How to read a binder's surface: a minibinder on an NTF2 family protein

The surface to be covered here is a mixed one: greasy strands and helices form its middle, and charged side chains are dotted around them. It belongs to a nuclear transport factor 2 family protein from Sphingobium, and the binder is a 63-residue minibinder. Every structure and every effect described below is computed, resting on a structure prediction model's judgement of the interface; nothing has been measured.

Target sequence: MTHPNPVEAVLKAAYTLDEAVDAKDWRRVRRCFTPTVTVRIGVLVGDEAAMVPVDDLVTGIASLNPPAKTSCHMLLNPIVSVTAERATLRAKRYGWAGCEELTPPLHELWGLLSYDFRLADGEWLIEEMGLVTLREAGNQEVALFRGVAQS

Starting binder sequence: MSILDYFDDDHPLVKFAYRIVAKNHGDEEAAKIYSDYKDYLKEESPDYEFFEEVLYRLILLIQ

In silico complex, binder last:
């Protein structure tokens, strides 16, 4: 058997986004999303969400991932549901960001990750994304780091 | 320390946070909030604290 089932294809789409962000491959990141994306901020502030153009989303992601900042995104214990041309993924998120220009140079995050997908032209694209943060560790300044100020 | 000290008023992520905060106010009010976001970011009020939390949650989601 040489072709993936829908669950495997949805998982691949989710893993592809994490790989692209960690590689700072912004064109590949853009291709993971529908042209307009709903961004949903966790339960602590209610069901807050807004639709944003994919270009704005990618610009935001890139601004938080300058060359001096490294990252590792992990997606664990996924639960995937597929119904016709829509799918959901719910999983644990673990991630860290590193910036050797800061002390301490590490920030870690644990959370609950949500993606909603739509099938378009044979590809599962993320149309909604959200995170509920459960725990953080390390230096918050690393998470906020956007680049080195001019010396 | 406020996370808003780490961002210029014109930063794309600040703009995103405004869109999220303005969601329930409609497009006309969202445009008004966006045009005045600089004052909104510097106020110590329930709206300012809510905006700061939205911005931080957005950062954690997309970093």
């Amino acid at each position: 058997m040489t072709h993936p089932n829908p669950v495997e294809a949805v998982l691949k789409a989710a893993y592809t986004l994490d790989e692209a962000v960690d590689a700072k491959d912004w064109r590949r990141v853009r291709r993971c999303f529908t042209p307009t994306v709903t961004v949903r901020i966790g339960v602590l502030v209610g069901d807050e969400a807004a639709m944003v153009p994919v270009d704005d989303l990618v610009t935001g992601i890139a601004s938080l991932n300058p060359p001096a900042k490294t990252s590792c995104h992990m997606l664990l214990n996924p639960i995937v549901s597929v119904t016709a041309e829509r799918a959901t993924l719910r999983a644990k998120r673990y991630g860290w960001a590193g910036c050797e220009e800061l002390t301490p140079p590490l920030h870690e995050l644990w959370g609950l990750l949500s993606y909603d997908f739509r099938l378009a032209d044979g590809e599962w694209l993320i149309e909604e994304m959200g995170l509920v943060t459960l725990r953080e560790a390390g230096n918050q300044e690393v998470a906020l780091f956007r680049g080195v100020a001019q010396s | 320390m406020s996370i808003l000290d780490y961002f210029d008023d014109d930063h794309p992520l600040v703009k995103f946070a405004y869109r999220i905060v303005a969601k329930n106010h409609g497009d006309e009010e969202a445009a008004k909030i966006y045009s005045d976001y600089k004052d909104y970011l510097k106020e110590e009020s329930p709206d300012y604290e809510f905006f700061e939390e939205v911005l931080y949650r957005l950062i954690l989601l997309i970093q």

On the target, the greasy part includes I41, A50, V52, L57, I61, L64, L109, M129, L131 and L144. Around it sit the acids E48, D56, E136 and E141, and the bases K69 and R146. The starting binder meets this surface with a loop near its start, then helix 1, and finally helix 3, where four residues in a row (I59, L60, L61 and I62) lie over the greasy part. Binder R19 forms a salt bridge with target D56, and binder Y56 hydrogen-bonds to target E136 and Q140. Each round tests replacements on the incumbent, the best design so far.

1. If I59->W/L61->F were made in helix 3, would you call the result a stronger or weaker binder? Weaker, by a large predicted margin, so the starting design stays the incumbent. I59 sits against target L64 and L144, and L61 against M129, G130 and L131. The model can't place the variant reliably, so its new contacts can't be read. Perhaps two bulky aromatic rings are too large for this space.

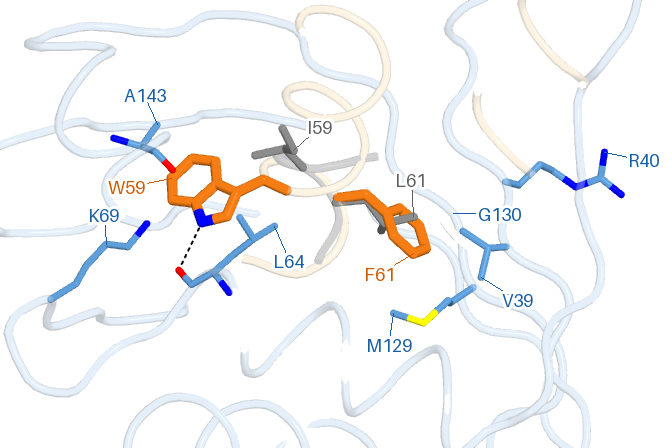
Close-up of I59->W and L61->F with target residues V39, R40, L64, K69, M129, G130 and A143; old side chains are gray, new ones orange and the target's residues blue. Here and below, any dashes link polar atoms that lie close in one sampled model; only those that persist from model to model count as bonds in the text.

2. Does F16->Y/I20->V, in helix 1, make this a weaker binder of the target? No, predicted binding is about unchanged, and the incumbent stays. F16 rests on target V52, D56 and L57; Y16 shifts to V39, A50 and V52, and its side chain hydrogen-bonds to the backbone of V39. V20 keeps only a faint touch on I41, where I20 also met E48 and A50. The gains at one position may offset the losses at the other.

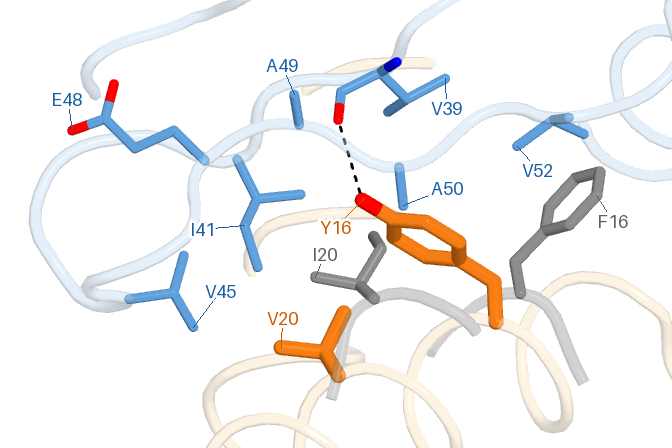
Close-up of F16->Y and I20->V with target residues V39, I41, V45, E48, A49, A50 and V52.

3. Does R19->Q/E53->P/I59->H/L60->F reduce binding to the target? Yes, the model expects weaker binding, and the incumbent stays. Before the change, R19 pairs with target D56, I59 lies on L64 and L144, L60 fills in against L109, T133 and E136, and E53 only grazes target L44. The variant's pose is too uncertain to show what replaces these contacts. One plausible factor among the four is proline, which tends to disrupt a helix when placed inside one.

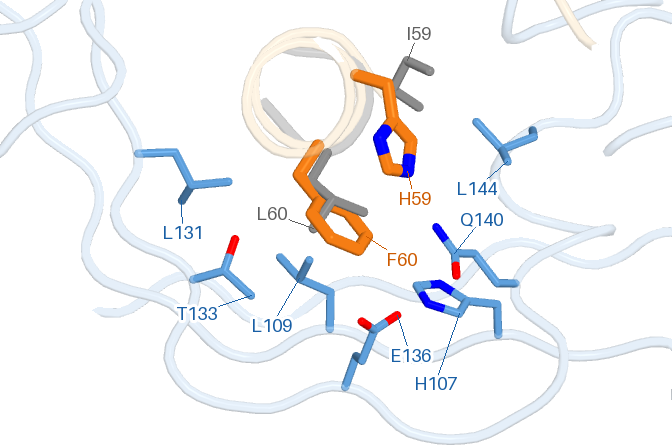
Close-up of I59->H and L60->F with target residues H107, L109, L131, T133, E136, Q140 and L144.

4. Quick q: does L13->Y/L60->I/L61->T/I62->N make the binder bind the target better? No, it is predicted to bind far worse, and the incumbent stays. L13, in helix 1, nestles against target G60 and L64, while I62, in helix 3, covers G60, I61 and L64. No trustworthy pose emerges for the variant. Polar T61 and N62 probably suit these greasy surroundings poorly, though the four replacements can't be separated.

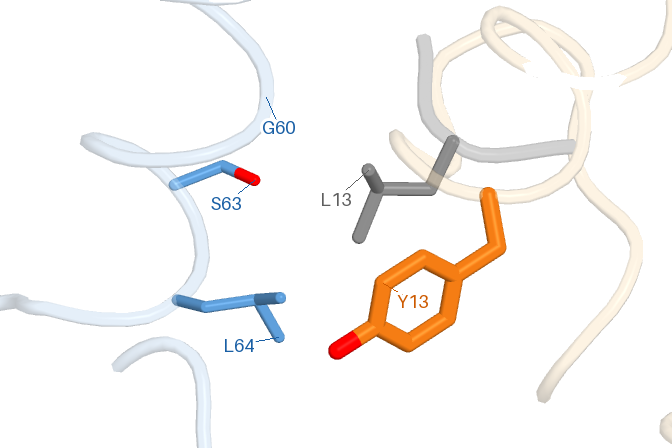
Close-up of L13->Y, laid onto the earlier design's pose, with target residues G60, S63 and L64.

5. Comment on whether E53->P/L58->Y, both in helix 3, favours or disfavours binding to the target. It disfavours predicted binding, and the incumbent stays. Neither original residue does much at the interface: E53 brushes target L44, and L58 brushes V39 and I41. So lost contacts are an unlikely explanation, and the variant's own pose is unclear. Proline's poor fit within a helix is again a reasonable suspicion.

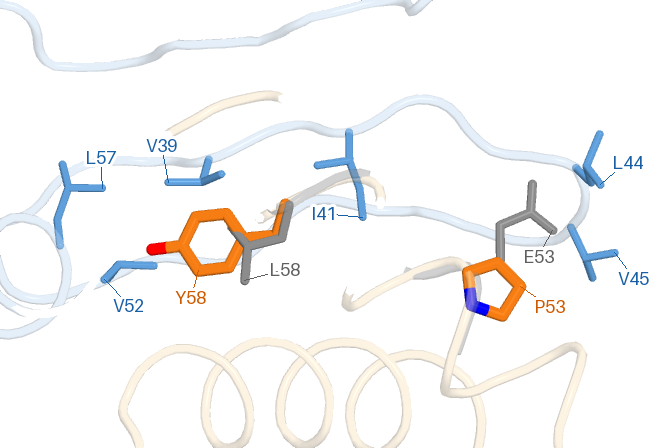
Close-up of E53->P and L58->Y with target residues V39, I41, L44, V45, V52 and L57.

6. Is this binder a worse binder after E53->D/L61->I than the incumbent is? No, it is predicted to bind about the same, and the incumbent stays. D53 keeps the acid and now rests on target L44. I61 holds on to L131 but trades M129 and G130 for V39 and I41. Isoleucine is as greasy as leucine and similar in size, which may be why the swap is tolerated.

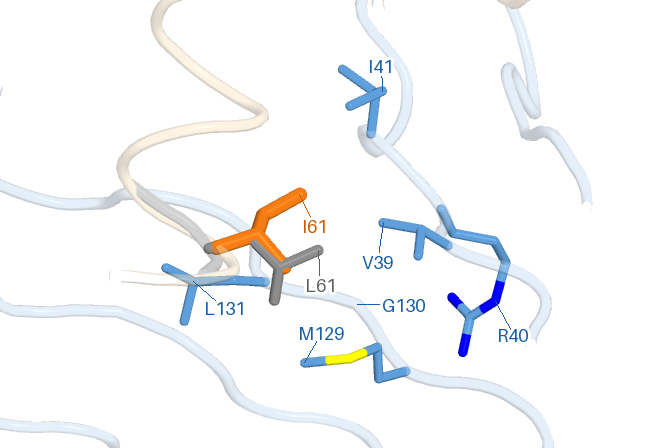
Close-up of L61->I with target residues V39, R40, I41, M129, G130 and L131.

7. If R19->K/R57->F were made, would you call the result a stronger or weaker binder? Neither; the prediction is comparable to before, and the incumbent stays. In helix 1, K19 gives up the salt bridge with target D56 and only skims A50 and M51. In helix 3, F57 keeps R57's contact with I41 and adds L44 and T133. The extra greasy contact may make up for the lost charge pairing.

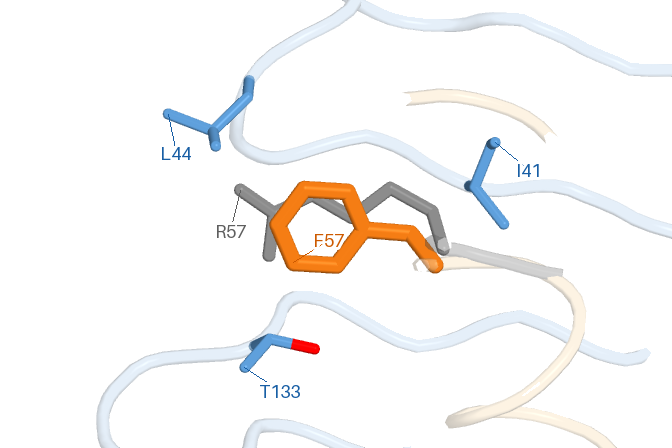
Close-up of R57->F with target residues I41, L44 and T133.

8. Does F16->N/Y56->S make this a weaker binder of the target? Yes, much weaker by prediction, and the incumbent stays. F16 has its greasy contacts in helix 1, and Y56, in helix 3, both hydrogen-bonds to target E136 and Q140 and lies against L144. The variant's pose can't be trusted. Serine is probably too short to do both of tyrosine's jobs, though N16 may share the blame.

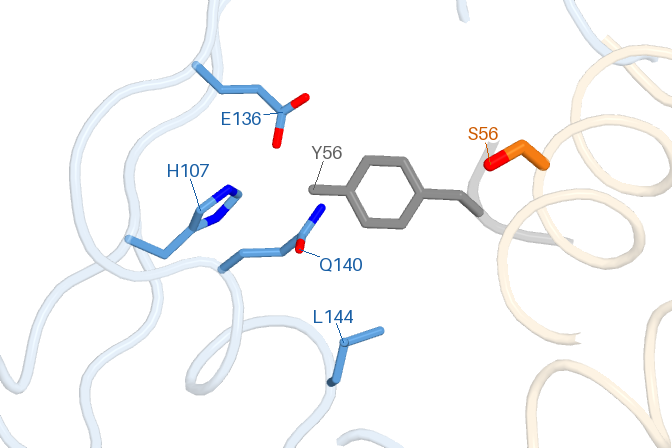
Close-up of Y56->S, laid onto the earlier design's pose, with target residues H107, E136, Q140 and L144.

9. Does F16->I/N24->K, in helix 1, reduce binding to the target? No, predicted binding increases, and this design becomes the incumbent. I16 keeps target V52 and D56 but lets go of L57. Position 24 has no steady contact before or after. Elsewhere, binder H11 picks up a hydrogen bond to target S63, but the same gain came with no improvement in earlier rounds. The contacts don't really explain this result.

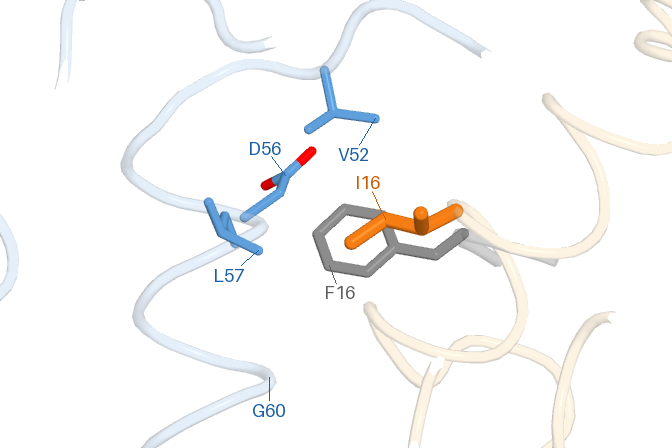
Close-up of F16->I with target residues V52, D56, L57 and G60.

10. Quick q: does I3->L/P12->A/K15->R/K23->N make the binder bind the target better? Yes, predicted binding goes up, and all four replacements are carried into the new incumbent. L3, in the opening loop, stays on target L144. In helix 1, A12 touches D56 as well as T59, R15 forms a salt bridge with D56 where K15 had no steady contact, and N23's side chain hydrogen-bonds to the backbone of A49. R19 loses a hydrogen bond to the backbone of M51. The new charge pairing may help, but the four can't be told apart.

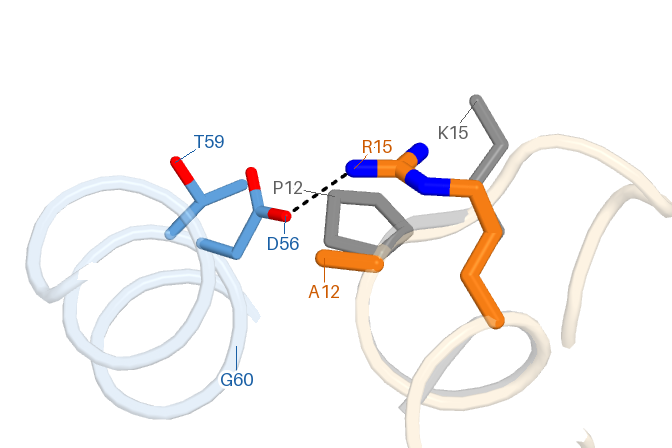
Close-up of P12->A and K15->R with target residues D56, T59 and G60.

11. Comment on whether A12->V/L13->V/I20->P/I62->V favours or disfavours binding to the target. It disfavours predicted binding, and the incumbent stays. V12 keeps its neighbours, but V13 loses target L64, V62 keeps only I61, and P20 keeps only E48 after losing I41, A49 and A50. Nearby, N23 drops its hydrogen bond and K24 its salt bridge with E48. Proline may be disturbing this stretch of helix 1.

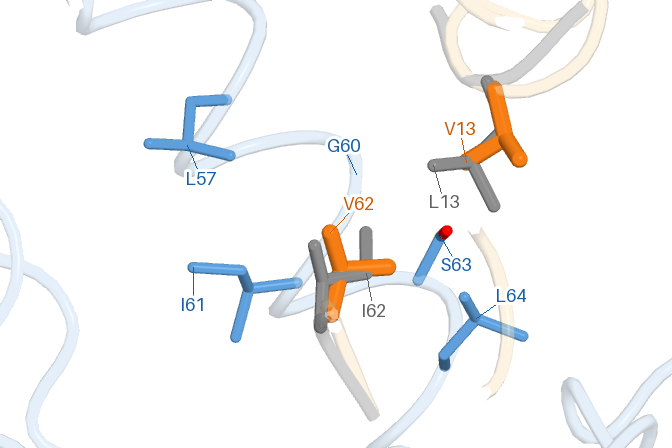
Close-up of L13->V and I62->V with target residues L57, G60, I61, S63 and L64.

12. Is this binder a worse binder after D27->E/I62->L than the incumbent is? No, it is predicted to bind better, and it becomes the incumbent. E27, in helix 2, has no steady target contact, and neither did D27. L62 keeps target I61 and exchanges G60 and L64 for L57 and M129. Leucine's differently branched side chain may suit this greasy corner better, although the two replacements arrived together.

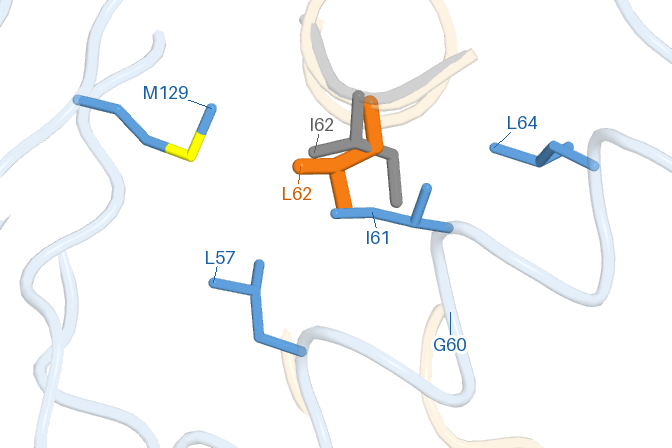
Close-up of I62->L with target residues L57, G60, I61, L64 and M129.

13. If N23->D/L62->K were made, would you call the result a stronger or weaker binder? Weaker, by a large predicted margin, and the incumbent stays. N23's side chain holds the backbone of target A49, and L62 sits among L57, I61 and M129. The model offers no dependable pose for the variant. A charged lysine is likely a poor match for that greasy trio, but D23 could contribute too.

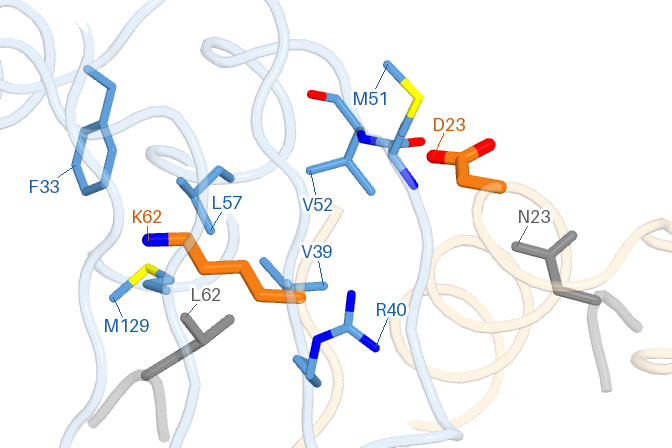
Close-up of N23->D and L62->K, laid onto the earlier design's pose, with target residues F33, V39, R40, M51, V52, L57 and M129.

14. Does L3->F/L13->T/R57->H/Q63->M make this a weaker binder of the target? Yes, weaker by prediction, and the incumbent stays. F3 and H57 keep the old contacts with target L144 and I41. T13 merely grazes its neighbours, and M63, at the chain's end, loses the hydrogen bond to K69, while its backbone still bonds to H73 and now also to N65. Methionine can't replace glutamine's polar group, which may be part of the cost.

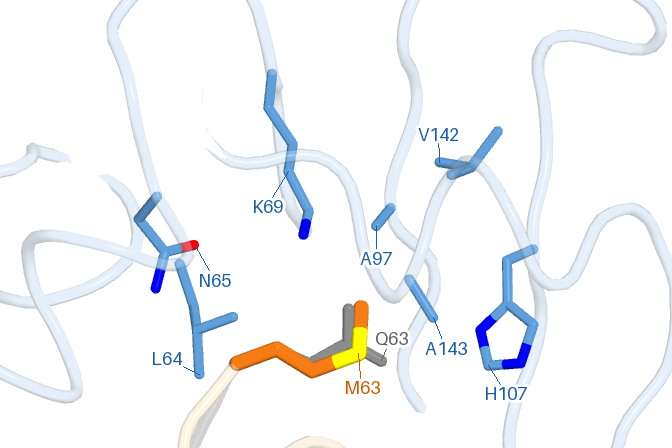
Close-up of Q63->M with target residues L64, N65, K69, A97, H107, V142 and A143.

15. Does S45->P/F50->Y reduce binding to the target? Yes, it reduces predicted binding sharply, and the incumbent stays. Neither S45, in a loop, nor F50, in helix 3, has a steady target contact to lose. Y50 even gains a hydrogen bond to target E48. The contacts don't explain the drop, and they show that an added hydrogen bond is no guarantee of a better prediction.

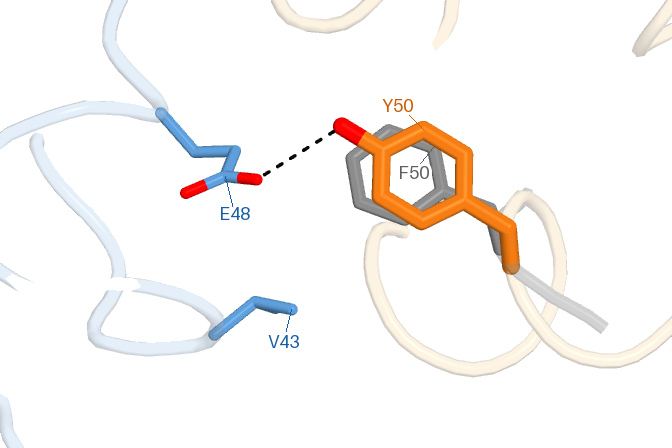
Close-up of F50->Y with target residues V43 and E48.

16. Quick q: does R15->S/I16->A/L60->M/L61->W make the binder bind the target better? No, it is predicted to bind far worse, and the incumbent stays. S15 loses the salt bridge with target D56, and A16 has only a light touch on A50 and V52. M60 keeps L109 and E136, swapping T133 for A143. W61 keeps its neighbours and its side chain hydrogen-bonds to the backbone of G130. Serine's lack of charge may matter here, but no single replacement can be blamed.

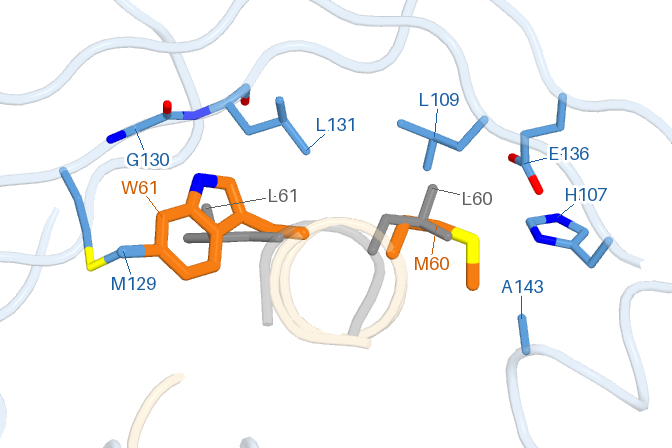
Close-up of L60->M and L61->W with target residues H107, L109, M129, G130, L131, E136 and A143.

17. Comment on whether I20->L/L60->A favours or disfavours binding to the target. It strongly disfavours predicted binding, and the incumbent stays. L20 keeps every contact I20 had: target I41, E48, A49 and A50. A60, by contrast, has only glancing contact with L109, L131 and T133. The small alanine probably leaves space unfilled in helix 3's greasy face, though the pair was not tested apart.

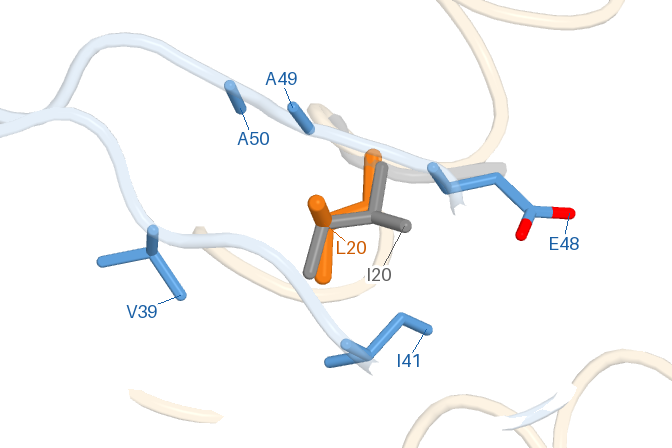
Close-up of I20->L with target residues V39, I41, E48, A49 and A50.

18. Is this binder a worse binder after F7->W/L13->A/R19->E/I59->F than the incumbent is? Yes, it is predicted to bind far worse, and the incumbent stays. W7 keeps target R146 and adds L64, and F59 keeps L64 and L144. A13, however, has no steady contact left, E19 only skims A50, and L62 slips off L57 and M129 onto G60. Alanine is probably too small to do leucine's work at position 13, though the other replacements may add to the loss.

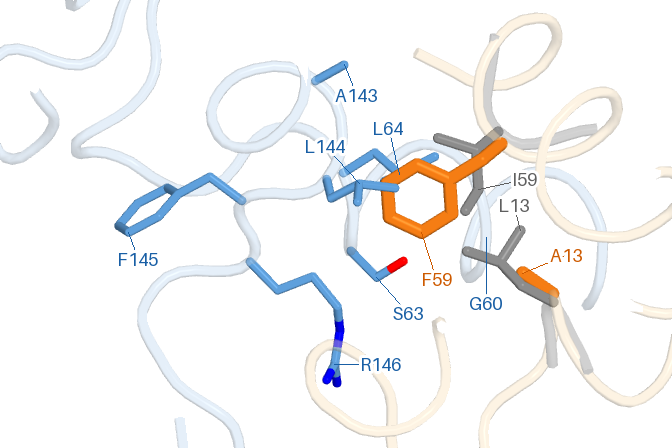
Close-up of L13->A and I59->F with target residues G60, S63, L64, A143, L144, F145 and R146.

The best design overall is the one from round 12, which is predicted to bind far better than the start. It combines I3->L, P12->A, K15->R, F16->I, K23->N, N24->K, D27->E and I62->L.

Final binder sequence: MSLLDYFDDDHALVRIAYRIVANKHGEEEAAKIYSDYKDYLKEESPDYEFFEEVLYRLILLLQ

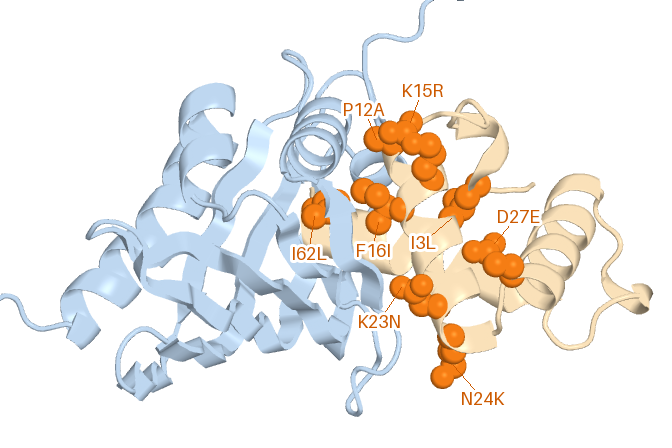
The whole final complex, with the target in pale blue, the binder in pale orange and the side chains that differ from the start as orange spheres.

What does this target want from a binder? The predictions favor a greasy, well-filled face on helix 3. Leucine is the best choice seen at 60 and 62, isoleucine at 59, and leucine or isoleucine at 61; aromatic, polar or undersized side chains there all came with weaker predictions. Helix 1 adds leucine at 13 and isoleucine at 16, while asparagine or alanine at 16 appeared only in losing combinations. Around this core, the predictions favor arginine at 15 facing target D56, asparagine at 23 near the backbone of A49, tyrosine at 56 for E136 and Q140, and glutamine at 63 for K69. Position 19 tolerates lysine, but glutamine and glutamate came with losses. Proline within either helix is best avoided, as every design carrying a new one there was predicted to be weaker. Most replacements were tested in company, so these are leanings, not proofs, and whether any of these designs really binds remains unknown.